Student: The target is a DUF4242 domain-containing protein from Pseudoxanthomonas winnipegensis: MLLRRVTPCKTVRATIRLPRVHATSFEEAIVPKYVIERDIPGAGKLTPAELNGISQQSCSVLHGMGPQIQWLHSYVTDDKIYCVYIAPDEASVREHAAKGGFPANSVAQVRTVIDPTTAEA

The starting design is a 67-residue minibinder: MSSEEEFEELMERFFELLRDNPDKTEEMKEILEEMERLIKEGGLGEEFAPELRMVLIIFELLKRKLS

Computed backbone of the complex, before any changes:
Amino acid sequence: MLLRRVTPCKTVRATIRLPRVHATSFEEAIVPKYVIERDIPGAGKLTPAELNGISQQSCSVLHGMGPQIQWLHSYVTDDKIYCVYIAPDEASVREHAAKGGFPANSVAQVRTVIDPTTAEA
Amino acid sequence: MSSEEEFEELMERFFELLRDNPDKTEEMKEILEEMERLIKEGGLGEEFAPELRMVLIIFELLKRKLS
Repeated sequence: MLLRRVTPCKTVRATIRLPRVHATSFEEAIVPKYVIERDIPGAGKLTPAELNGISQQSCSVLHGMGPQIQWLHSYVTDDKIYCVYIAPDEASVREHAAKGGFPANSVAQVRTVIDPTTAEA
Repeated sequence: MSSEEEFEELMERFFELLRDNPDKTEEMKEILEEMERLIKEGGLGEEFAPELRMVLIIFELLKRKLS
């Protein structure tokens, strides 16, 4: 085996490659998306090294939980981090938080996404 | 009452303080010390060390903000 990356969230697979090719199972089951609000005072002053460590911890927990939960990205603000996940349910999101040592002050399921194109009939 | 359940309750208390009373850093420190004791002396394994490490990072960040 070649050198192995330790950051499982970053892969050459575009998504979960399984089989899905995208696999039928994922296409038939709409996988919910969640926004998690995390109160982390001073989050906007996290250094690149600290962000790297936090990200590696998150990816390590996700690797142990399996492919049904995926971290898409996070927005780091002055005192909060807002995370966007794909997950089967809120309980999975909260399990990730607990195993990673992260707060999960609010967990909201995304119902729809809008952008400027939504204004186009 | 297992040591794992106690560790989880301590972590919930830490995040409640962080949310509601972030200036109570002495209480937060006491919680972190007890979490560490559970790992080192209380029968939890080192597999809980990464969780504590993350909470410690968050605590240090808070102290940096308050200073």

Where do they meet?

Tutor: Binder helices 1 and 3 cover two target loops, around P41 and F102, and neighbouring helix residues such as I54. The patch is largely hydrophobic, with charges from target E50 and D79. All structures and binding outcomes here are computed predictions, with nothing measured.

Student: Each step is compared with the incumbent, the best design so far. What does M11→P/F15→A/L61→T do to the binder?

Tutor: Predicted binding is greatly reduced. M11 touched target A98, F15 covered target G101 to P103, and L61 met target P41, G42 and L46. No reliable pose remains. Proline may disrupt helix 1, but the swaps cannot be separated.

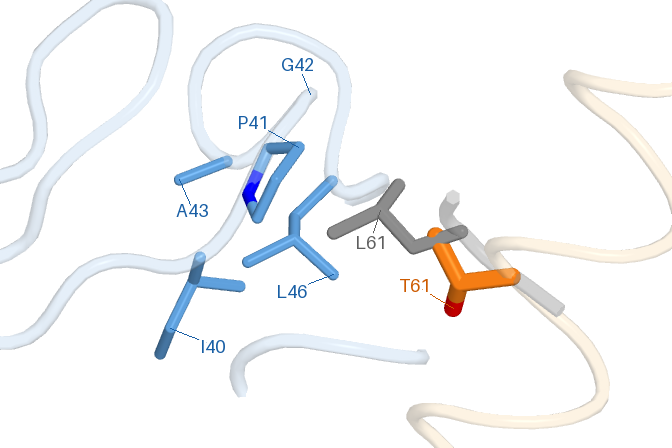
L61→T overlaid on the earlier pose near target P41, G42 and L46, with the old side chain gray, the new orange and target residues blue. The close-ups each come from a single predicted structure, whose polar contacts are dashed; the discussion ignores those that don't recur across predictions.

Student: And L18→Y?

Tutor: It is predicted to be very harmful. L18, on helix 1, rested against target P41, and the binder's placement is now uncertain. Tyrosine may fit that spot poorly.

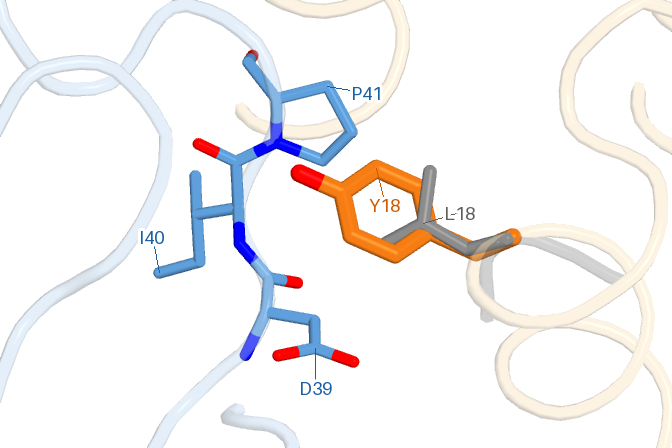
L18→Y on the earlier pose, beside target D39, I40 and P41.

Student: What about P50→A/M54→R/L61→A?

Tutor: Predicted binding is sharply reduced, with no dependable pose. M54, on helix 3, lay among target I54, Q57 and G100 to F102. Burying a charge there could be costly, though arginine is not tested alone.

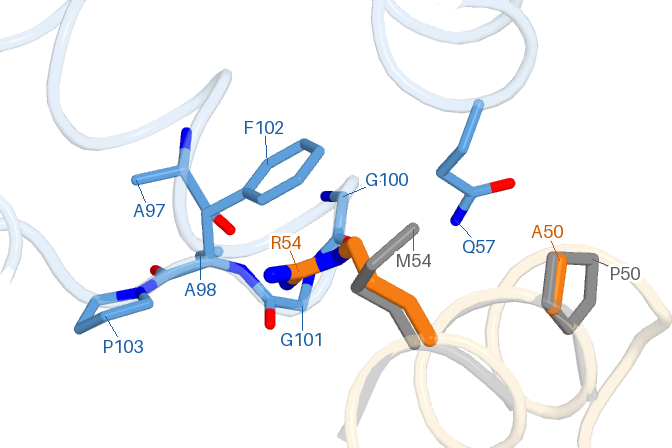
M54→R/P50→A on the earlier pose, near target Q57, G101 and F102.

Student: How does F15→L fare?

Tutor: This swap is predicted to be very harmful. The ring lay against target G101, F102 and P103, and without it no convincing complex forms. Leucine is hydrophobic but probably cannot replace that broad, flat face.

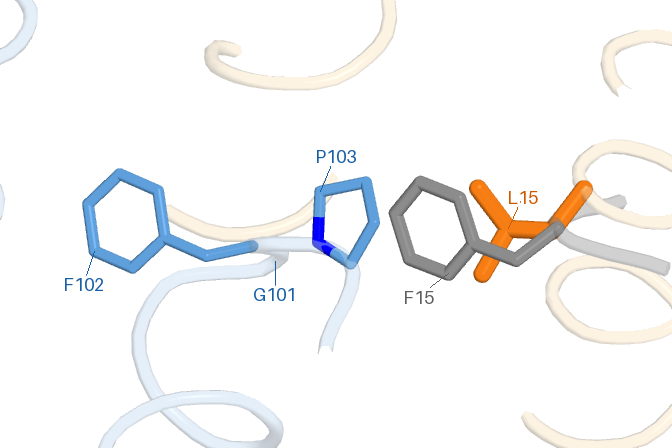
F15→L beside target G101, F102 and P103.

Student: And L18→F/R19→N?

Tutor: Predicted binding is greatly reduced. L18 touched target P41, while R19 only grazed target D39 and N105. The new arrangement is too uncertain to interpret.

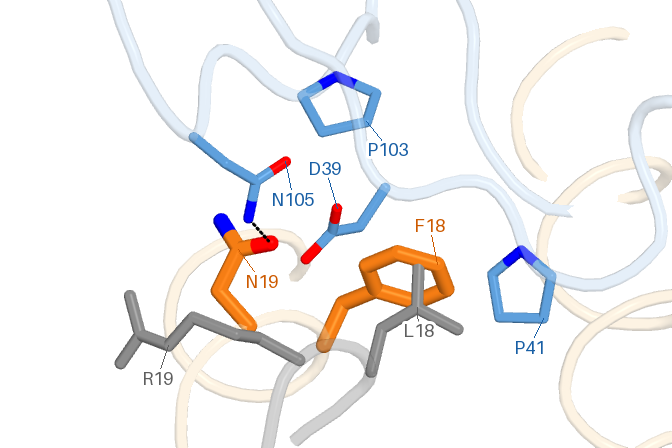
L18→F/R19→N with target D39, P41, P103 and N105.

Student: What happens with I58→L/L61→W?

Tutor: The pair is predicted to be very harmful. I58 met target I40, and L61 lay against target L46. Altered branching or tryptophan's bulk might spoil the fit, but there is no trustworthy pose to check.

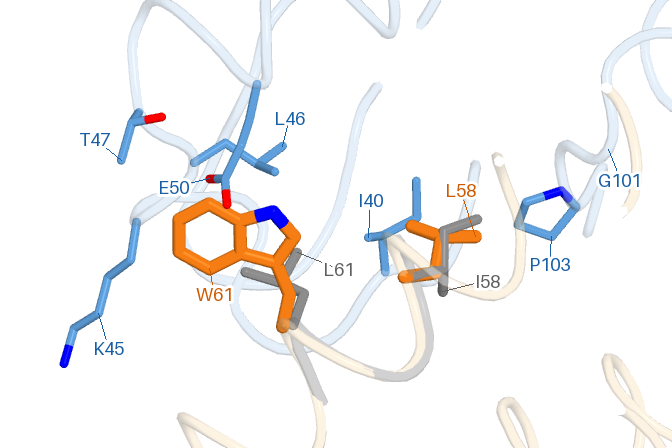
I58→L/L61→W on the earlier pose, near target I40, K45 and L46.

Student: And P50→K?

Tutor: Predicted binding is essentially unchanged, so the swap is not kept. The hydrogen bond to target Q57 survives, presumably because it uses the binder's backbone.

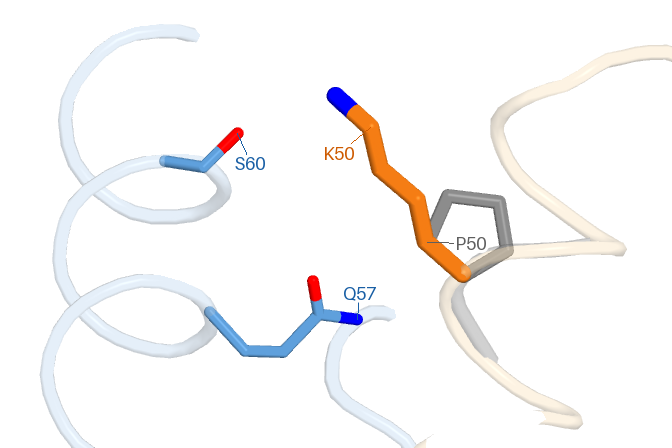
P50→K near target Q57 and S60.

Student: What of E51→D/V55→I/L61→M?

Tutor: Predicted binding is greatly reduced. E51 touched target K99, V55 target G101, and L61 the target's P41 loop. The binder now has no clear placement, so even conservative swaps can be disruptive as a set.

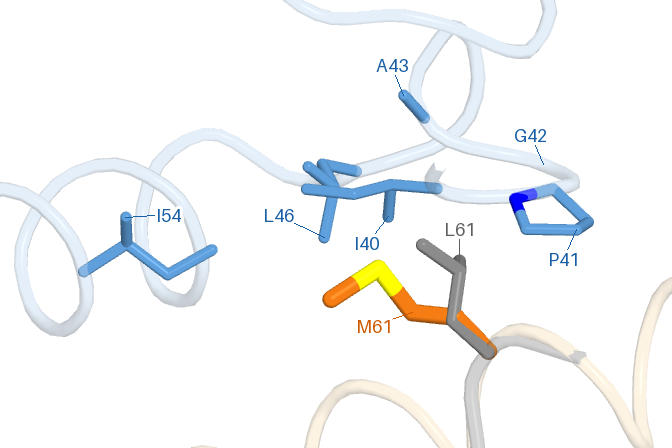
L61→M on the earlier pose, near target P41, G42 and L46.

Student: And L61→D alone?

Tutor: It is predicted to be very harmful, leaving no credible pose. Aspartate would bring a charge against target P41 and L46, probably losing water without gaining a partner.

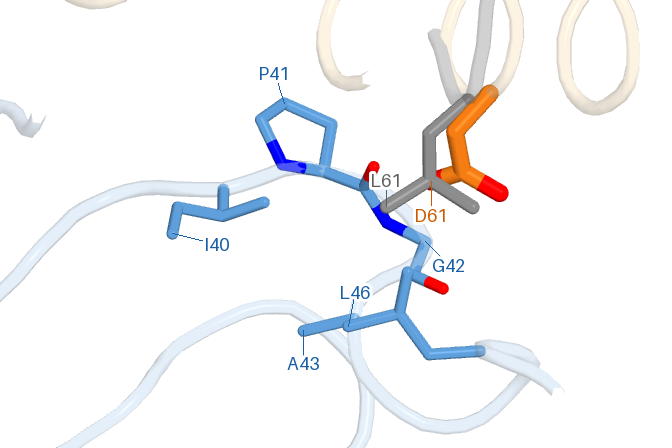
L61→D on the earlier pose, beside target P41, G42 and L46.

Student: What does L18→F do by itself?

Tutor: Predicted binding is again sharply reduced, so the R19 swap is not needed for the damage. The pose is unresolved, but a ring seems to suit target P41 less well than leucine does here.

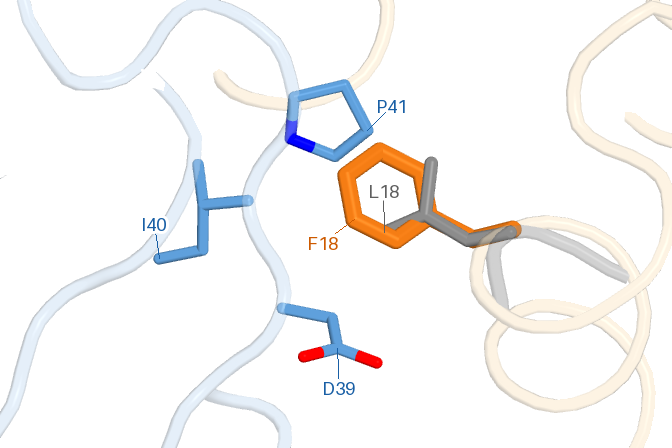
L18→F on the earlier pose, near target D39, I40 and P41.

Student: And L18→E?

Tutor: That too is predicted to be very harmful, with no reliable placement. Glutamate is a poor partner for the nonpolar ring of target P41. Taken with the aromatic swaps, this suggests that both leucine's shape and its hydrophobicity matter.

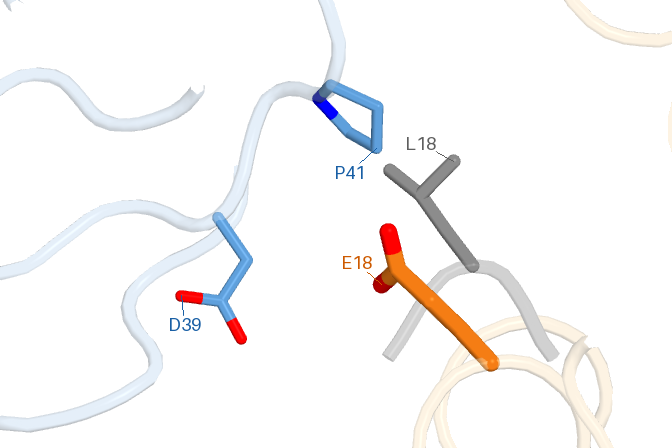
L18→E on the earlier pose, beside target D39 and P41.

Student: How about F15→V?

Tutor: Predicted binding is greatly reduced. Valine, probably too short, makes no lasting target contact, and binder M11, L18 and V55 lose their packing too. New contacts with target Q57 and I54 do not compensate.

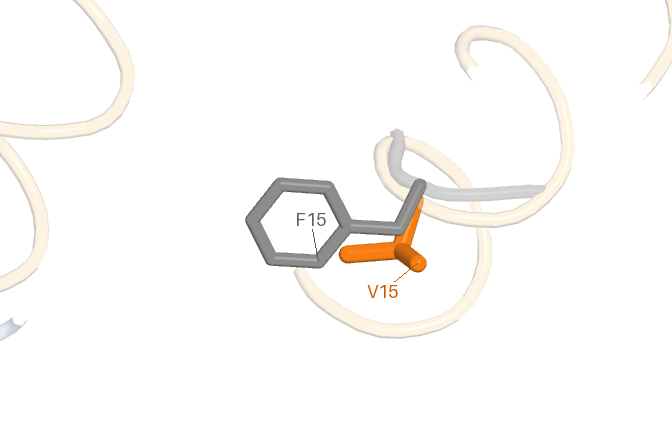
F15→V, with the old binder overlaid on the new pose.

Student: And I58→F?

Tutor: Predicted binding is greatly improved, and this becomes the incumbent. F58 keeps the contact with target I40 and also reaches target F102, so the ring appears to fill hydrophobic space between the two loops. The gain comes despite losses elsewhere, including the backbone hydrogen bond to target Q57.

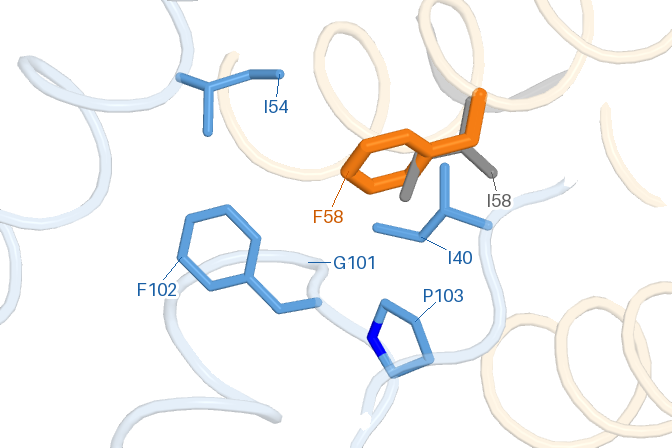
I58→F among target I40, I54, F102 and P103.

Student: What does F15→Y/E51→Q do?

Tutor: The pair is predicted to be helpful and is carried forward. Y15 preserves the ring's packing and adds a hydrogen bond to the backbone of target G101. Q51 still touches target K99, now bonds to its backbone, and also meets target G101. Both new side chains can donate hydrogen bonds, which may explain the gain, though neither is tested alone.

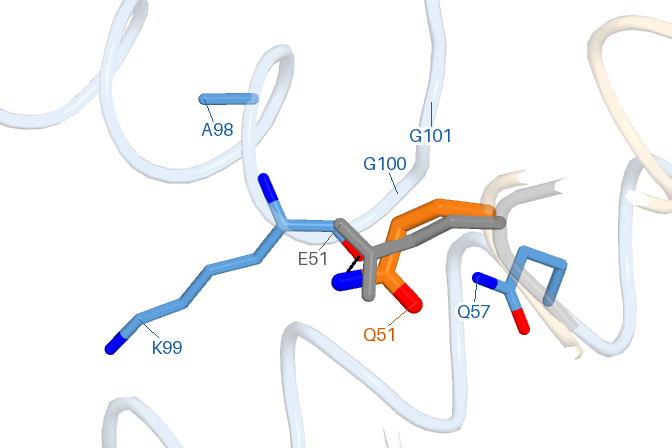
E51→Q near target A98, K99 and G101.

Student: And Q51→V/L61→M?

Tutor: Predicted binding is about unchanged, and the incumbent stays. Valine gives up the bond to target K99, suggesting that it is dispensable. Methionine touches target G42, K45 and L46, as leucine does in the incumbent.

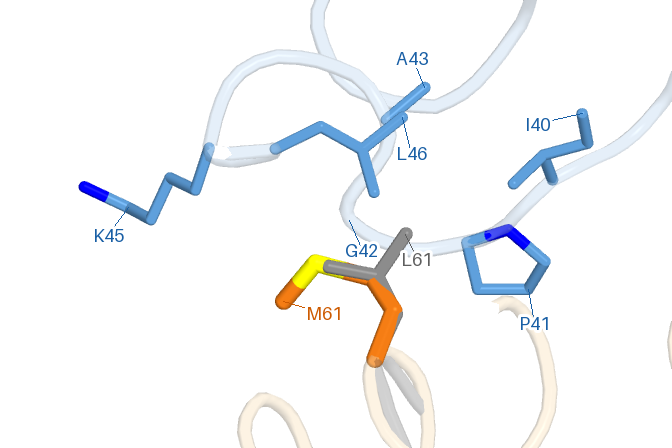
L61→M beside target G42, K45 and L46.

Student: What about Y15→H/M54→I/K65→A?

Tutor: Together they are predicted to be harmless, but are not kept. H15 retains the bond to target G101 and still covers target F102 and P103. Binder I54 preserves most of methionine's packing. A65 loses the salt bridge to target D79, while binder I57 gains contacts with target E50 and I54, possibly offsetting that.

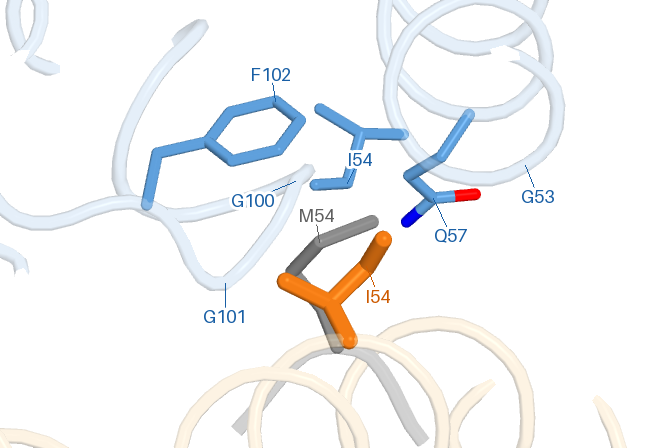
M54→I near target I54, Q57 and F102.

Student: And E8→A/P50→N/L61→A?

Tutor: Predicted binding is improved, and all three enter the incumbent. Position 8 has no stable target contact before or after, position 50 still only brushes target Q57, and A61 keeps just target L46. Those contacts do not explain the gain. The binder may settle differently, since Q51 adds a bond to the backbone of target A98 and binder I57 meets target E50 and I54.

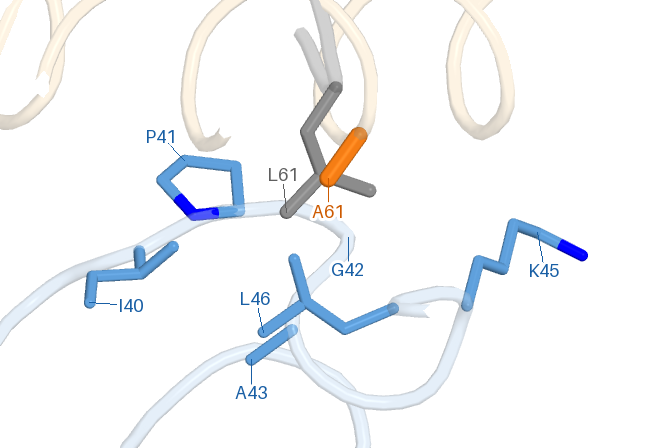
L61→A near target G42, K45 and L46.

Student: How does I57→V/R64→Q fare?

Tutor: Predicted binding is roughly unchanged, so neither is adopted. V57 still touches target E50 and I54. Q64 loses arginine's salt bridge to target E50 and its bond to the backbone of target K45. A new backbone hydrogen bond between binder L62 and target P41 may compensate.

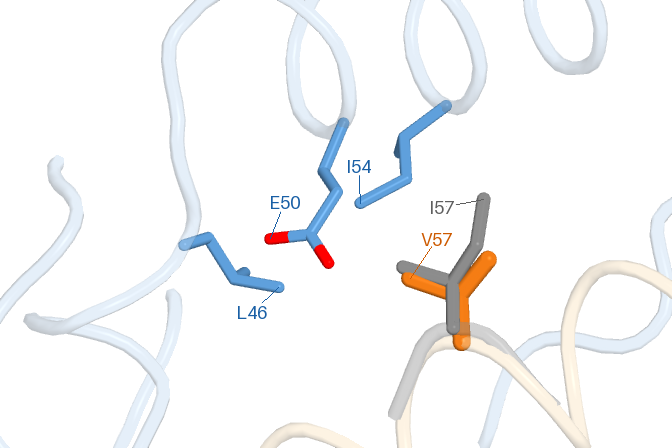
I57→V beside target L46, E50 and I54.

Student: Which design is best overall?

Tutor: The one carrying E8→A/F15→Y/P50→N/E51→Q/I58→F/L61→A. Its predicted binding is greatly improved over the start, and its interface is confidently modelled: MSSEEEFAELMERFYELLRDNPDKTEEMKEILEEMERLIKEGGLGEEFANQLRMVLIFFEALKRKLS

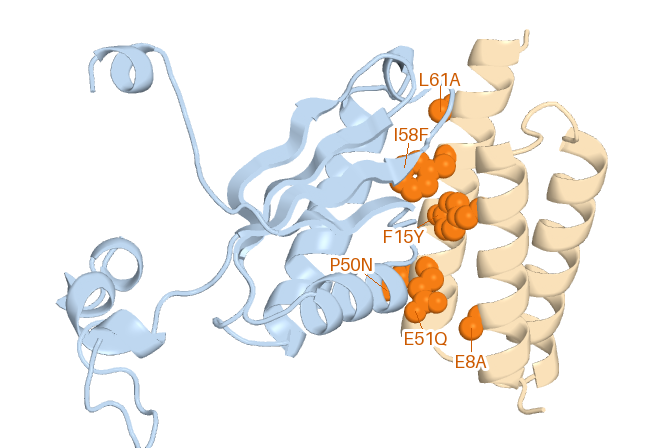
The final complex, with the target pale blue, the binder pale orange and side chains that differ from the start as orange spheres.

Student: So what does this target want from a binder?

Tutor: The predictions favor a closely fitted hydrophobic core. Phenylalanine at 58, spanning target I40 and F102, is the clearest single gain. Position 15 wants an aromatic ring over target G101 to P103, perhaps best with a hydrogen bond donor. Position 18 wants leucine against target P41, and nonpolar side chains at 54 and 57 cover target I54.

The edges look more forgiving. Binder Q51 bonds to target backbone, and R64 and K65 pair with target E50 and D79, yet each is replaced alongside other swaps at no clear predicted cost. With F58 and Y15 present, position 61 accepts leucine, methionine or alanine, although the last two also appear in earlier losing combinations.

The predictions argue against smaller aliphatic residues at 15, aromatic rings or glutamate at 18, and aspartate at 61. Proline at 11, arginine at 54 and tryptophan at 61 are also suspect, though only from combined swaps.